# A minibinder at the surface of Ferredoxin-2

The target is Ferredoxin-2 from unclassified Bacillota.

Target sequence: MILAGDPEAPVLVRREWCKGCGICIAMCPKKVLEAEPDGKALVARPEDCIKCEMCEIMCPDFAVRVVAKKAAAPAQGREAVHDGK

Starting binder sequence: SSDDNAEFRAAVGKVLIELNKEVMKKYPGEDDVLADFMKTSKKTYLRVKKETGGDIDKARKIVKKEITEKFLN

Modelled complex:
């Protein structure tokens, strides 16, 4: 499972730089990013990232970074457990 | 961070957001179309930024026209 701020995540958000403009959230076609209650971007579904890099390119504050290059294969498959159970 | 670059990103980003909404509406769940849209949008954005020298009004018009013609006509 990949969490916000996880170095293994394909997308990282630097919360101190993020101003909560919502551009990256609105731009992501797979809804990888969501707004936290304070408006800042959270990586909610890192496994759905298609690594297009648009969130990084569009962020006016440079708070979003795509660290994984585009990979053809889906990542680890079943390892992601978002278990709120 | 550079305010000039940030303003350009925000202004052109808003155009791409609206186009993204339209493409996702027209092609729901079409992963190959969405990937192509994002790849094309990135390529177009970077080229237009260079060609217009950061001119927001010119860049917004070119990006909107080209992306609309490819995906939404």
């Amino acid at each position: 499972m990949i969490l916000a701020g996880d170095p293994e995540a394909p997308v990282l958000v630097r919360r101190e730089w993020c101003k909560g403009c919502g551009i990256c959230i609105a731009m992501c076609p797979k809804k990888v990013l969501e707004a936290e209650p304070d408006g800042k971007a959270l990586v909610a579904r890192p496994e759905d990232c298609i690594k297009c890099e648009m969130c990084e390119i569009m962020c006016p504050d440079f708070a979003v970074r795509v660290v994984a290059k585009k990979a053809a294969a889906p990542a680890q498959g079943r390892e992601a457990v978002h278990d709120g159970k | 961070s550079s305010d000039d670059n940030a303003e350009f990103r925000a202004a052109v980003g808003k155009v791409l957001i609206e186009l993204n909404k339209e493409v996702m509406k027209k092609y729901p769940g079409e992963d190959d179309v969405l990937a192509d849209f994002m790849k094309t949008s990135k390529k177009t954005y970077l080229r237009v930024k260079k060609e217009t020298g950061g001119d927001i009004d010119k860049a917004r018009k070119i990006v909107k026209k080209e992306i609309t013609e490819k995906f939404l006509n």

Every structure and every statement about binding here comes from a computed prediction of the interface, and none from a measurement.

## Helix 1 and the surface around target M58

R9Y: a worse binder, by prediction. In the starting design, the first baseline, binder R9 hydrogen-bonds to the backbone of target I57 and C59 and lies against I57, M58, P60 and F62. The tyrosine mutant cannot be placed reliably on the target, probably because a phenol cannot reproduce the hydrogen bonds of a guanidinium group. R9 stays.

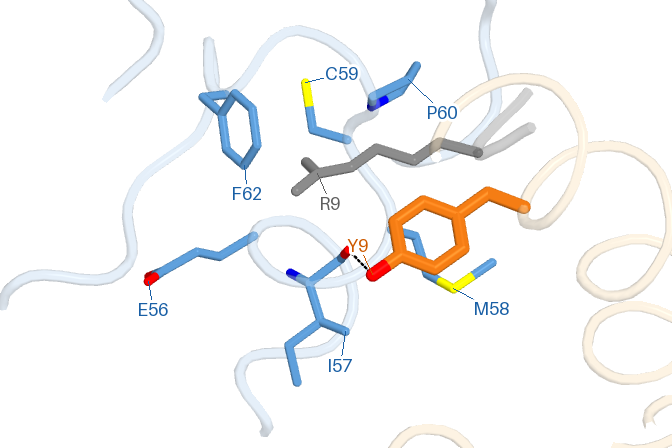
R9Y beside target I57, C59, P60 and F62, with the old side chain gray, the new one orange and target residues blue. In every panel, a dashed line is a polar contact in that particular model; some don't hold up in repeat predictions, and the text doesn't count them.

For G13Y, the predicted outcome is a loss of affinity. Binder G13, on helix 1, only grazes target M58, and with tyrosine there the model finds no dependable complex. The helix may pass too close to the target to admit a ring, and glycine is kept.

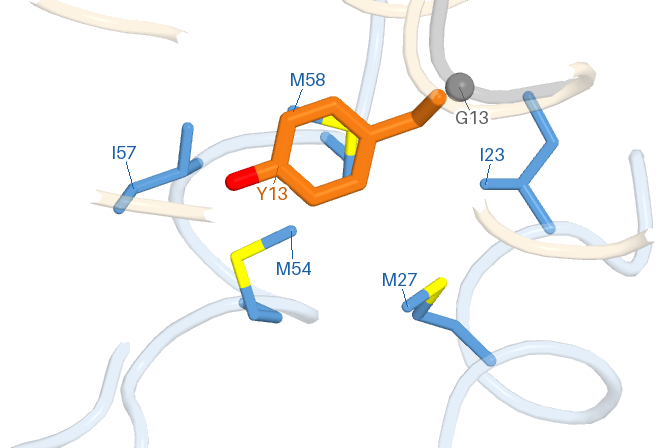
G13Y laid onto the baseline pose, near target M27, M54 and M58.

L16F makes predicted binding stronger. Binder L16, on helix 1, rests on target M27 and M58; phenylalanine keeps both and also reaches M54, while binder A10 gains contact with target P60. Flexible, polarizable methionines pack well around aromatic rings, which plausibly explains the gain. L16F joins the baseline.

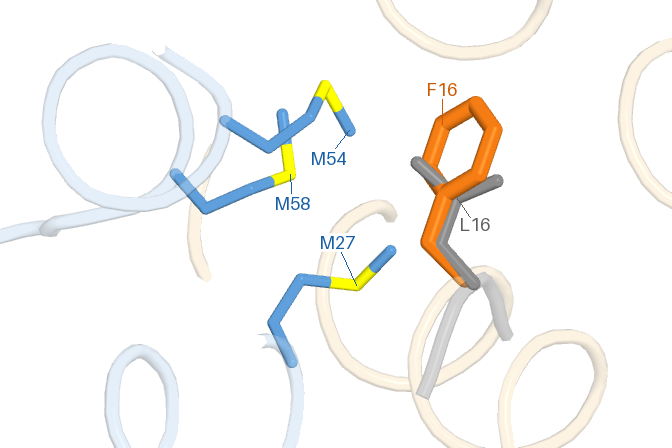
L16F among target M27, M54 and M58.

## Helix 2 and its neighbours on helix 1

A6G, K42E and Y45I together: a far worse binder in the model. In the baseline, binder A6 touches target P60, while on helix 2, K42 forms a salt bridge with target E53 and Y45 covers target I57 and M58. The mutant has no trustworthy placement. Repulsion between the new glutamate and target E53 is a reasonable suspect, but the mutations are not separated, and all are dropped.

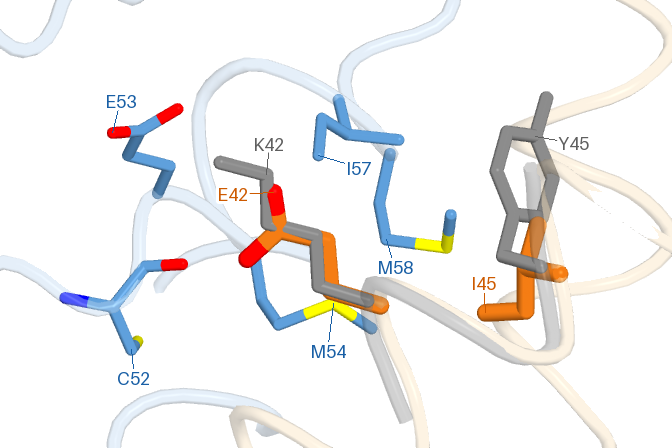
K42E and Y45I laid onto the baseline pose, near target E53, I57 and M58.

For A6T with F16I and M38V, the predicted outcome is a large loss of affinity. Binder A6 meets target P60, F16 occupies the methionine patch, and M38 stretches across target M27, P29, I50, C52 and M54. No convincing complex remains after the change. The replacements are all β-branched, which may cost helix stability as well as fit, though none can be blamed alone. The baseline stands.

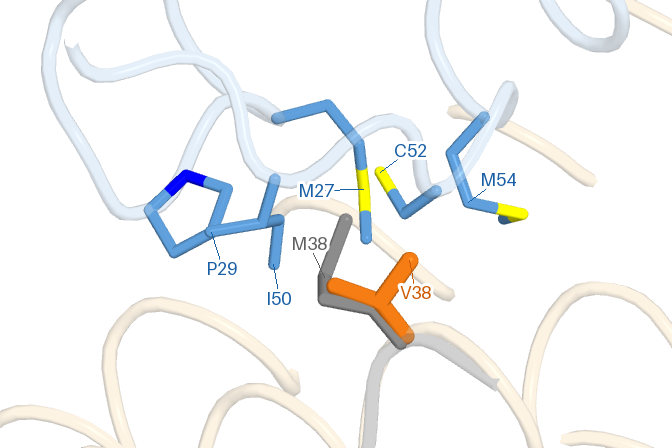
M38V laid onto the baseline pose, among target M27, P29, I50, C52 and M54.

A35F makes modelled binding weaker. Binder A35, on helix 2, just brushes target I50, and the phenylalanine mutant yields no reliable arrangement from which to read a cause. Alanine remains in the baseline.

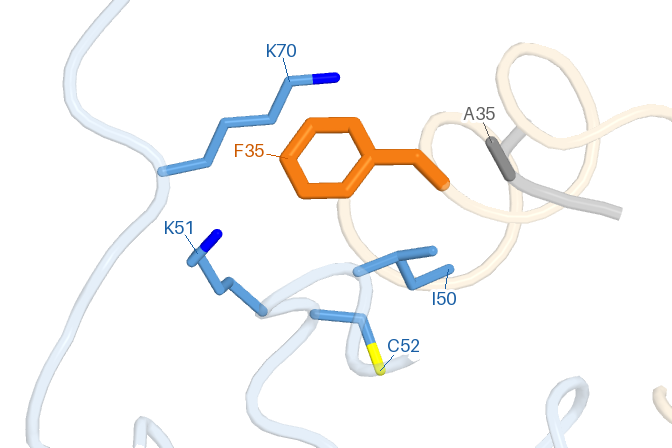
A35F near target I50, K51 and C52.

Y45V: a predicted worse binder. Valine keeps the tyrosine's contact with target M58 but lets go of I57. Elsewhere, binder V12 gains target M58, and binder N20 stops packing against target M27. The smaller side chain seems a poor substitute for the broad ring, and Y45 is retained.

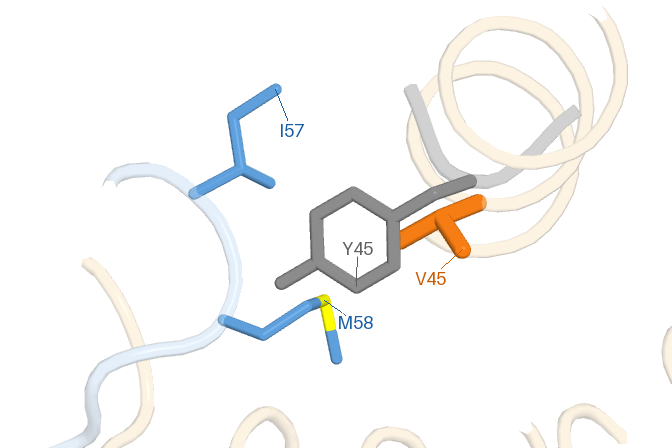
Y45V beside target I57 and M58.

## The target's exposed backbone

For N20K, the predicted outcome is a gain of affinity. Binder N20, on helix 1, hydrogen-bonds to the backbone of target A26 and M27 and leans on M27. Lysine bonds to the backbone of A26 and C28 and lies along both M27 and P29. Target P29 also gains binder L34 and loses M24, while binder A10 leaves target P60.

A target helix ends here, and its free carbonyls probably suit a positive charge on a long, flexible arm. N20K is carried forward.

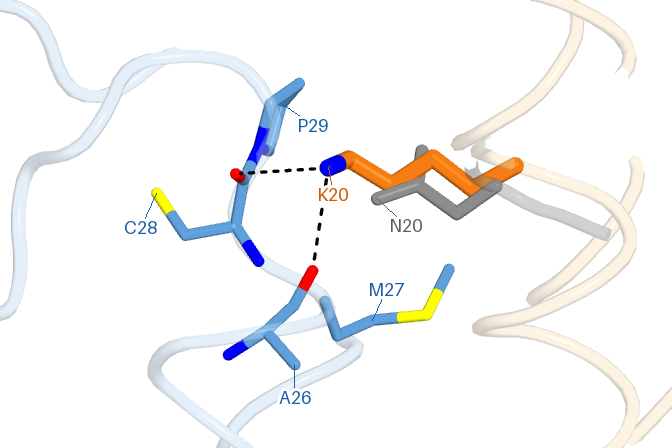
N20K beside target A26, M27, C28 and P29.

R9A makes computed binding far weaker. In this baseline, binder R9 hydrogen-bonds to the backbone of target E56, I57 and C59, besides lying against I57, M58, P60 and F62. Alanine keeps only the contact with M58. The arginine appears to anchor the binder by capping the end of another target helix, and it stays.

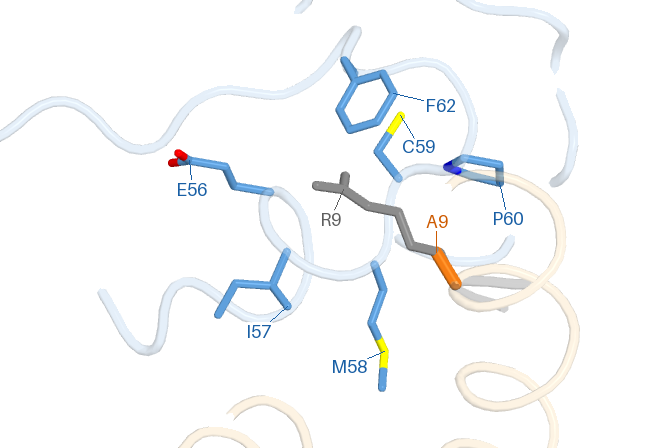
R9A facing target E56, I57, M58, C59, P60 and F62.

R9F: a far worse binder, as predicted by the model. The arginine's network gives way to a complex with no well-defined geometry, and the mutation is discarded. Phenylalanine offers bulk but no side-chain hydrogen bonds. Taken with tyrosine and alanine, it suggests that this site depends on arginine's reach and polar tip.

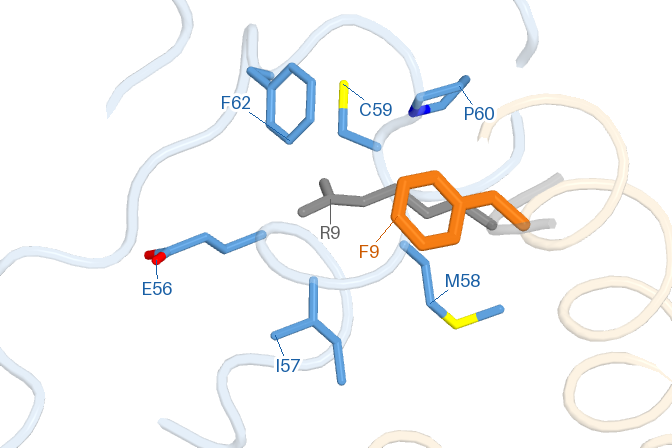
R9F near target I57, C59, P60 and F62.

## The edges near target I57 and P29

For Y45L, the predicted outcome is a large loss of affinity. Leucine touches target I57 just as tyrosine does, but other contacts disappear: binder R9 loses its hydrogen bond to target E56, binder F37 leaves target M27, and binder M38 leaves target I50. The tyrosine may help set how the whole binder sits, and it is kept.

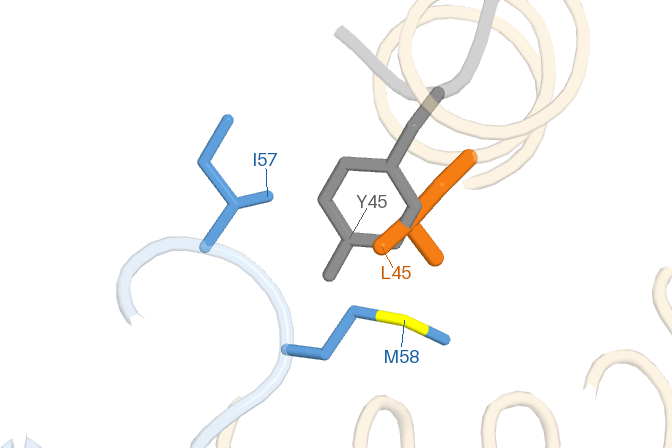
Y45L beside target I57 and M58.

A6G, L34V and F37Q together make predicted binding little different. Binder G6 only skims target P60 and F62, V34 preserves the leucine's contact with target P29, and Q37 gives up target M27. Binder A10 and Y45 pick up target P60 and M58 respectively, while binder M38 loses target I50. The gains and losses may offset each other, and the baseline is unchanged.

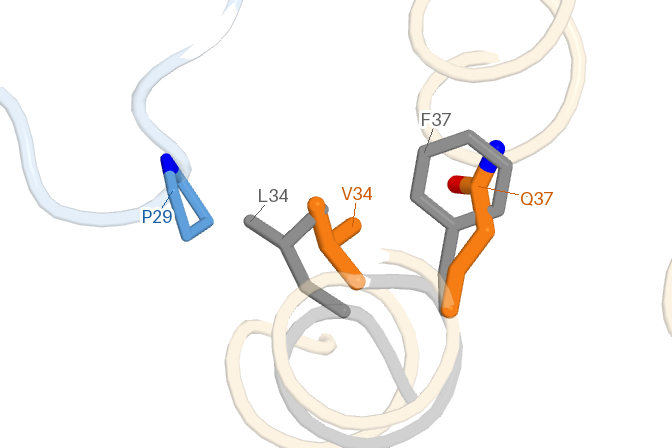
L34V and F37Q near target P29, with the old binder laid onto the new pose.

M24E: a better binder, by prediction. Neither side chain at this helix 1 position holds a lasting contact with the target. Binder A10 regains target P60, and binder K20 loses its hydrogen bond to target C28. These contacts do not explain the improvement. M24E enters the baseline.

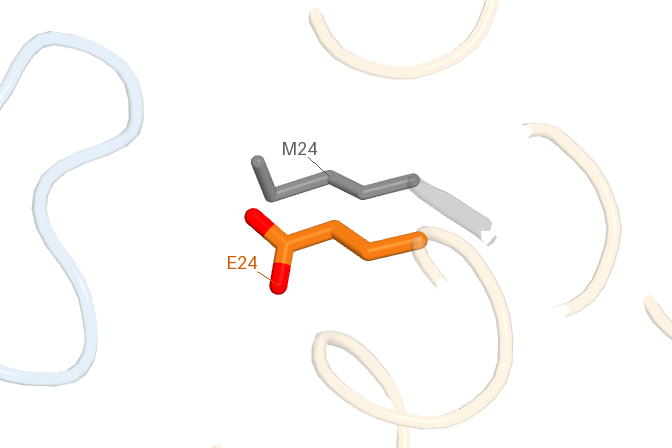
M24E, with no target residue close enough to be drawn.

## The methionine patch and its flanking loops

For N5H with A6V and F16Y, the predicted outcome is a large loss of affinity. The contacts hardly change: binder position 5 still grazes target F62, position 6 meets target P60, and the ring at 16 sits among the same methionines. Burying a tyrosine hydroxyl in that nonpolar patch could be costly, but this mutant does not isolate the effect. None of its mutations is kept.

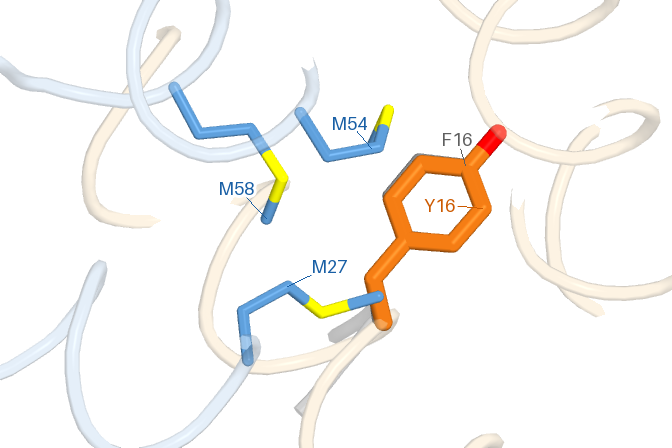
F16Y among target M27, M54 and M58.

A35F, tried on the present baseline, makes modelled binding about the same. Binder A35 has no persistent partner, whereas phenylalanine reaches target K30 and I50. The ring that was unfavorable before N20K and M24E is now tolerated, but its added contacts bring no clear advantage, and it is not adopted here.

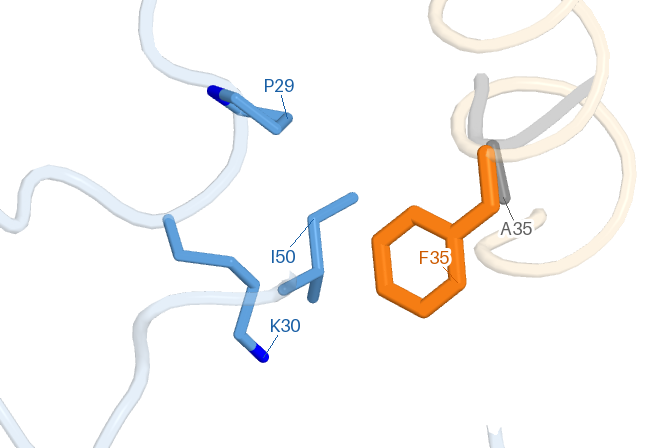
A35F beside target P29, K30 and I50.

A6Q, L34I and Y45D together: a worse binder in the model. Binder Q6 keeps target P60 and adds D61, and binder K42 gains a hydrogen bond to the backbone of target C52. However, binder I34 falls away from target P29, and D45 scarcely reaches target I57 and M58. Binder R9 also stops packing against target I57 and M58, and F16 against target M54. The lost nonpolar packing may outweigh the additions, and the set is dropped.

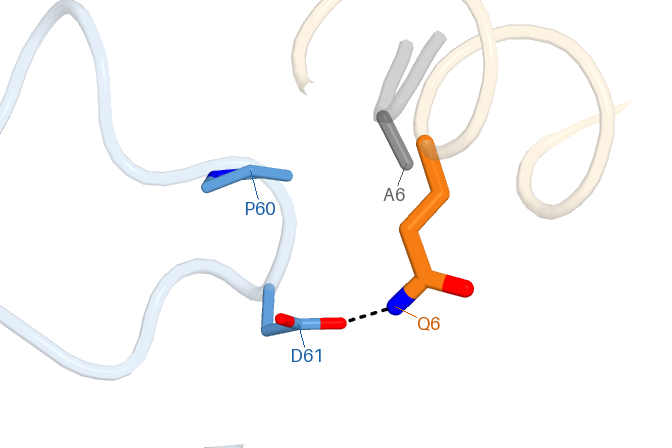
A6Q beside target P60 and D61.

For K70M, the predicted outcome is essentially no change in affinity. This binder position lies on helix 3, where neither lysine nor methionine engages the target consistently. The baseline stays as it is.

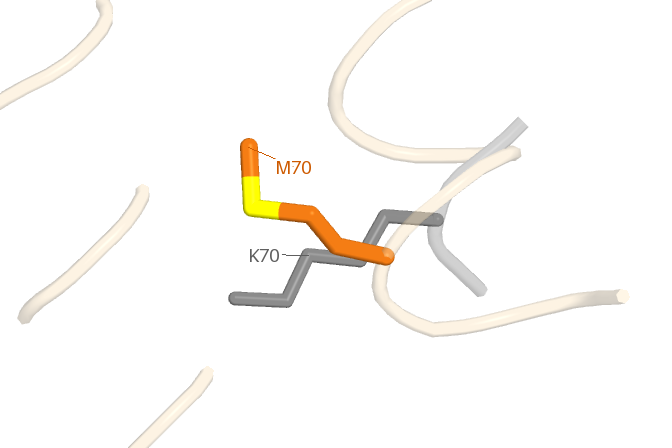
Binder mutation K70M, with no target residue near enough to be drawn.

V12M, A35F and K70M together make predicted binding stronger. None of the replaced residues has a steady partner on the target. Binder M12 now brushes target M58, F35 spreads over target P29, K30 and I50, and M70 stays out of contact; binder Y45 also gains target M58.

Since A35F and K70M are each neutral on this baseline, the gain may come from V12M or from the mutations acting jointly. All three are carried forward.

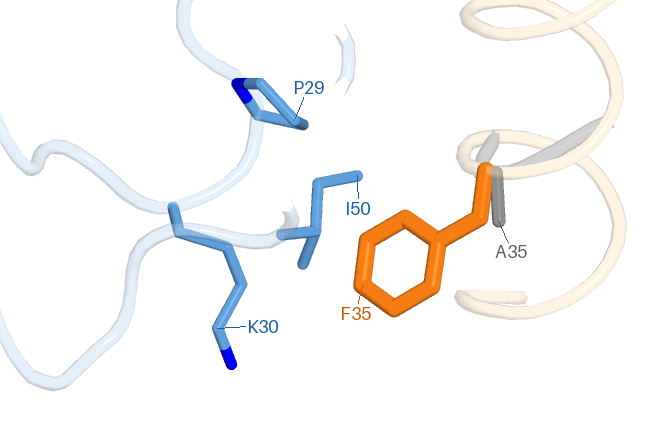
A35F in the combined mutant, against target P29, K30 and I50.

M38A: a far worse binder, by prediction. Binder M38 spans target M27, P29, C52 and M54, whereas alanine retains P29 and C52 but reaches neither methionine. The truncation probably leaves a hollow in the nonpolar center of the interface. M38 stays.

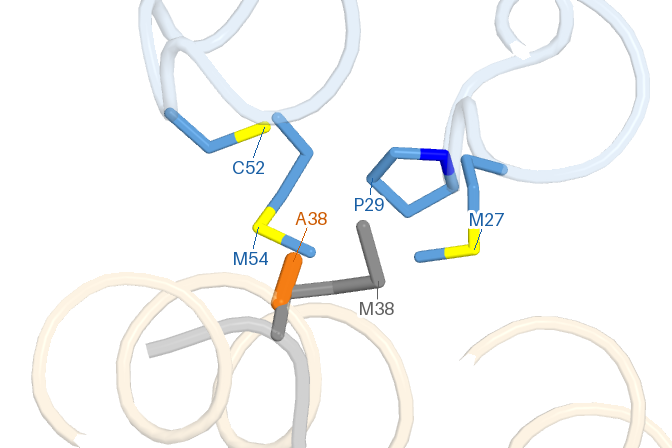
M38A facing target M27, P29, C52 and M54.

## The whole interface

The best design carries V12M, L16F, N20K, M24E, A35F and K70M. It is predicted to bind far better than the starting design, and its interface is modelled with confidence.

Final binder sequence: SSDDNAEFRAAMGKVFIELKKEVEKKYPGEDDVLFDFMKTSKKTYLRVKKETGGDIDKARKIVKKEITEMFLN

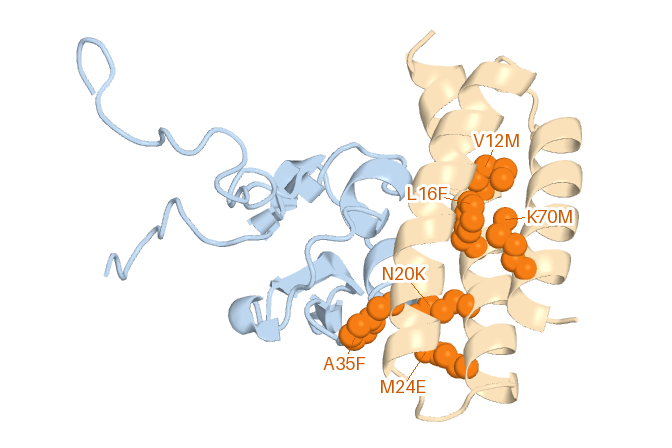
The final complex, with the target pale blue, the binder pale orange and side chains that differ from the start as orange spheres.

The predictions favor a binder that covers the target's M27, M54 and M58 with large nonpolar side chains. Phenylalanine serves better than leucine at binder position 16, and position 38 appears to need methionine's reach. Alongside them, binder I17 covers target I23, A26 and M27, though it is never varied.

Around this center, the predictions favor long, positively charged residues that donate hydrogen bonds to the target's backbone: arginine at binder position 9 and lysine at 20. Tyrosine is preferred at 45, over target I57 and M58. Binder K42 pairs with target E53, although the value of that bridge is not tested alone. Glutamate is favored at binder position 24 for no evident structural reason, while M12 and F35 are supported only in a combination that includes M70.

The changes to avoid, as modelled, are an aromatic residue or alanine in place of binder R9, a bulky ring at G13, truncation of M38, and a smaller aliphatic side chain in place of Y45. Charge reversal at binder position 42, and tyrosine or isoleucine at 16, also warrant caution, though that evidence comes only from combined mutants.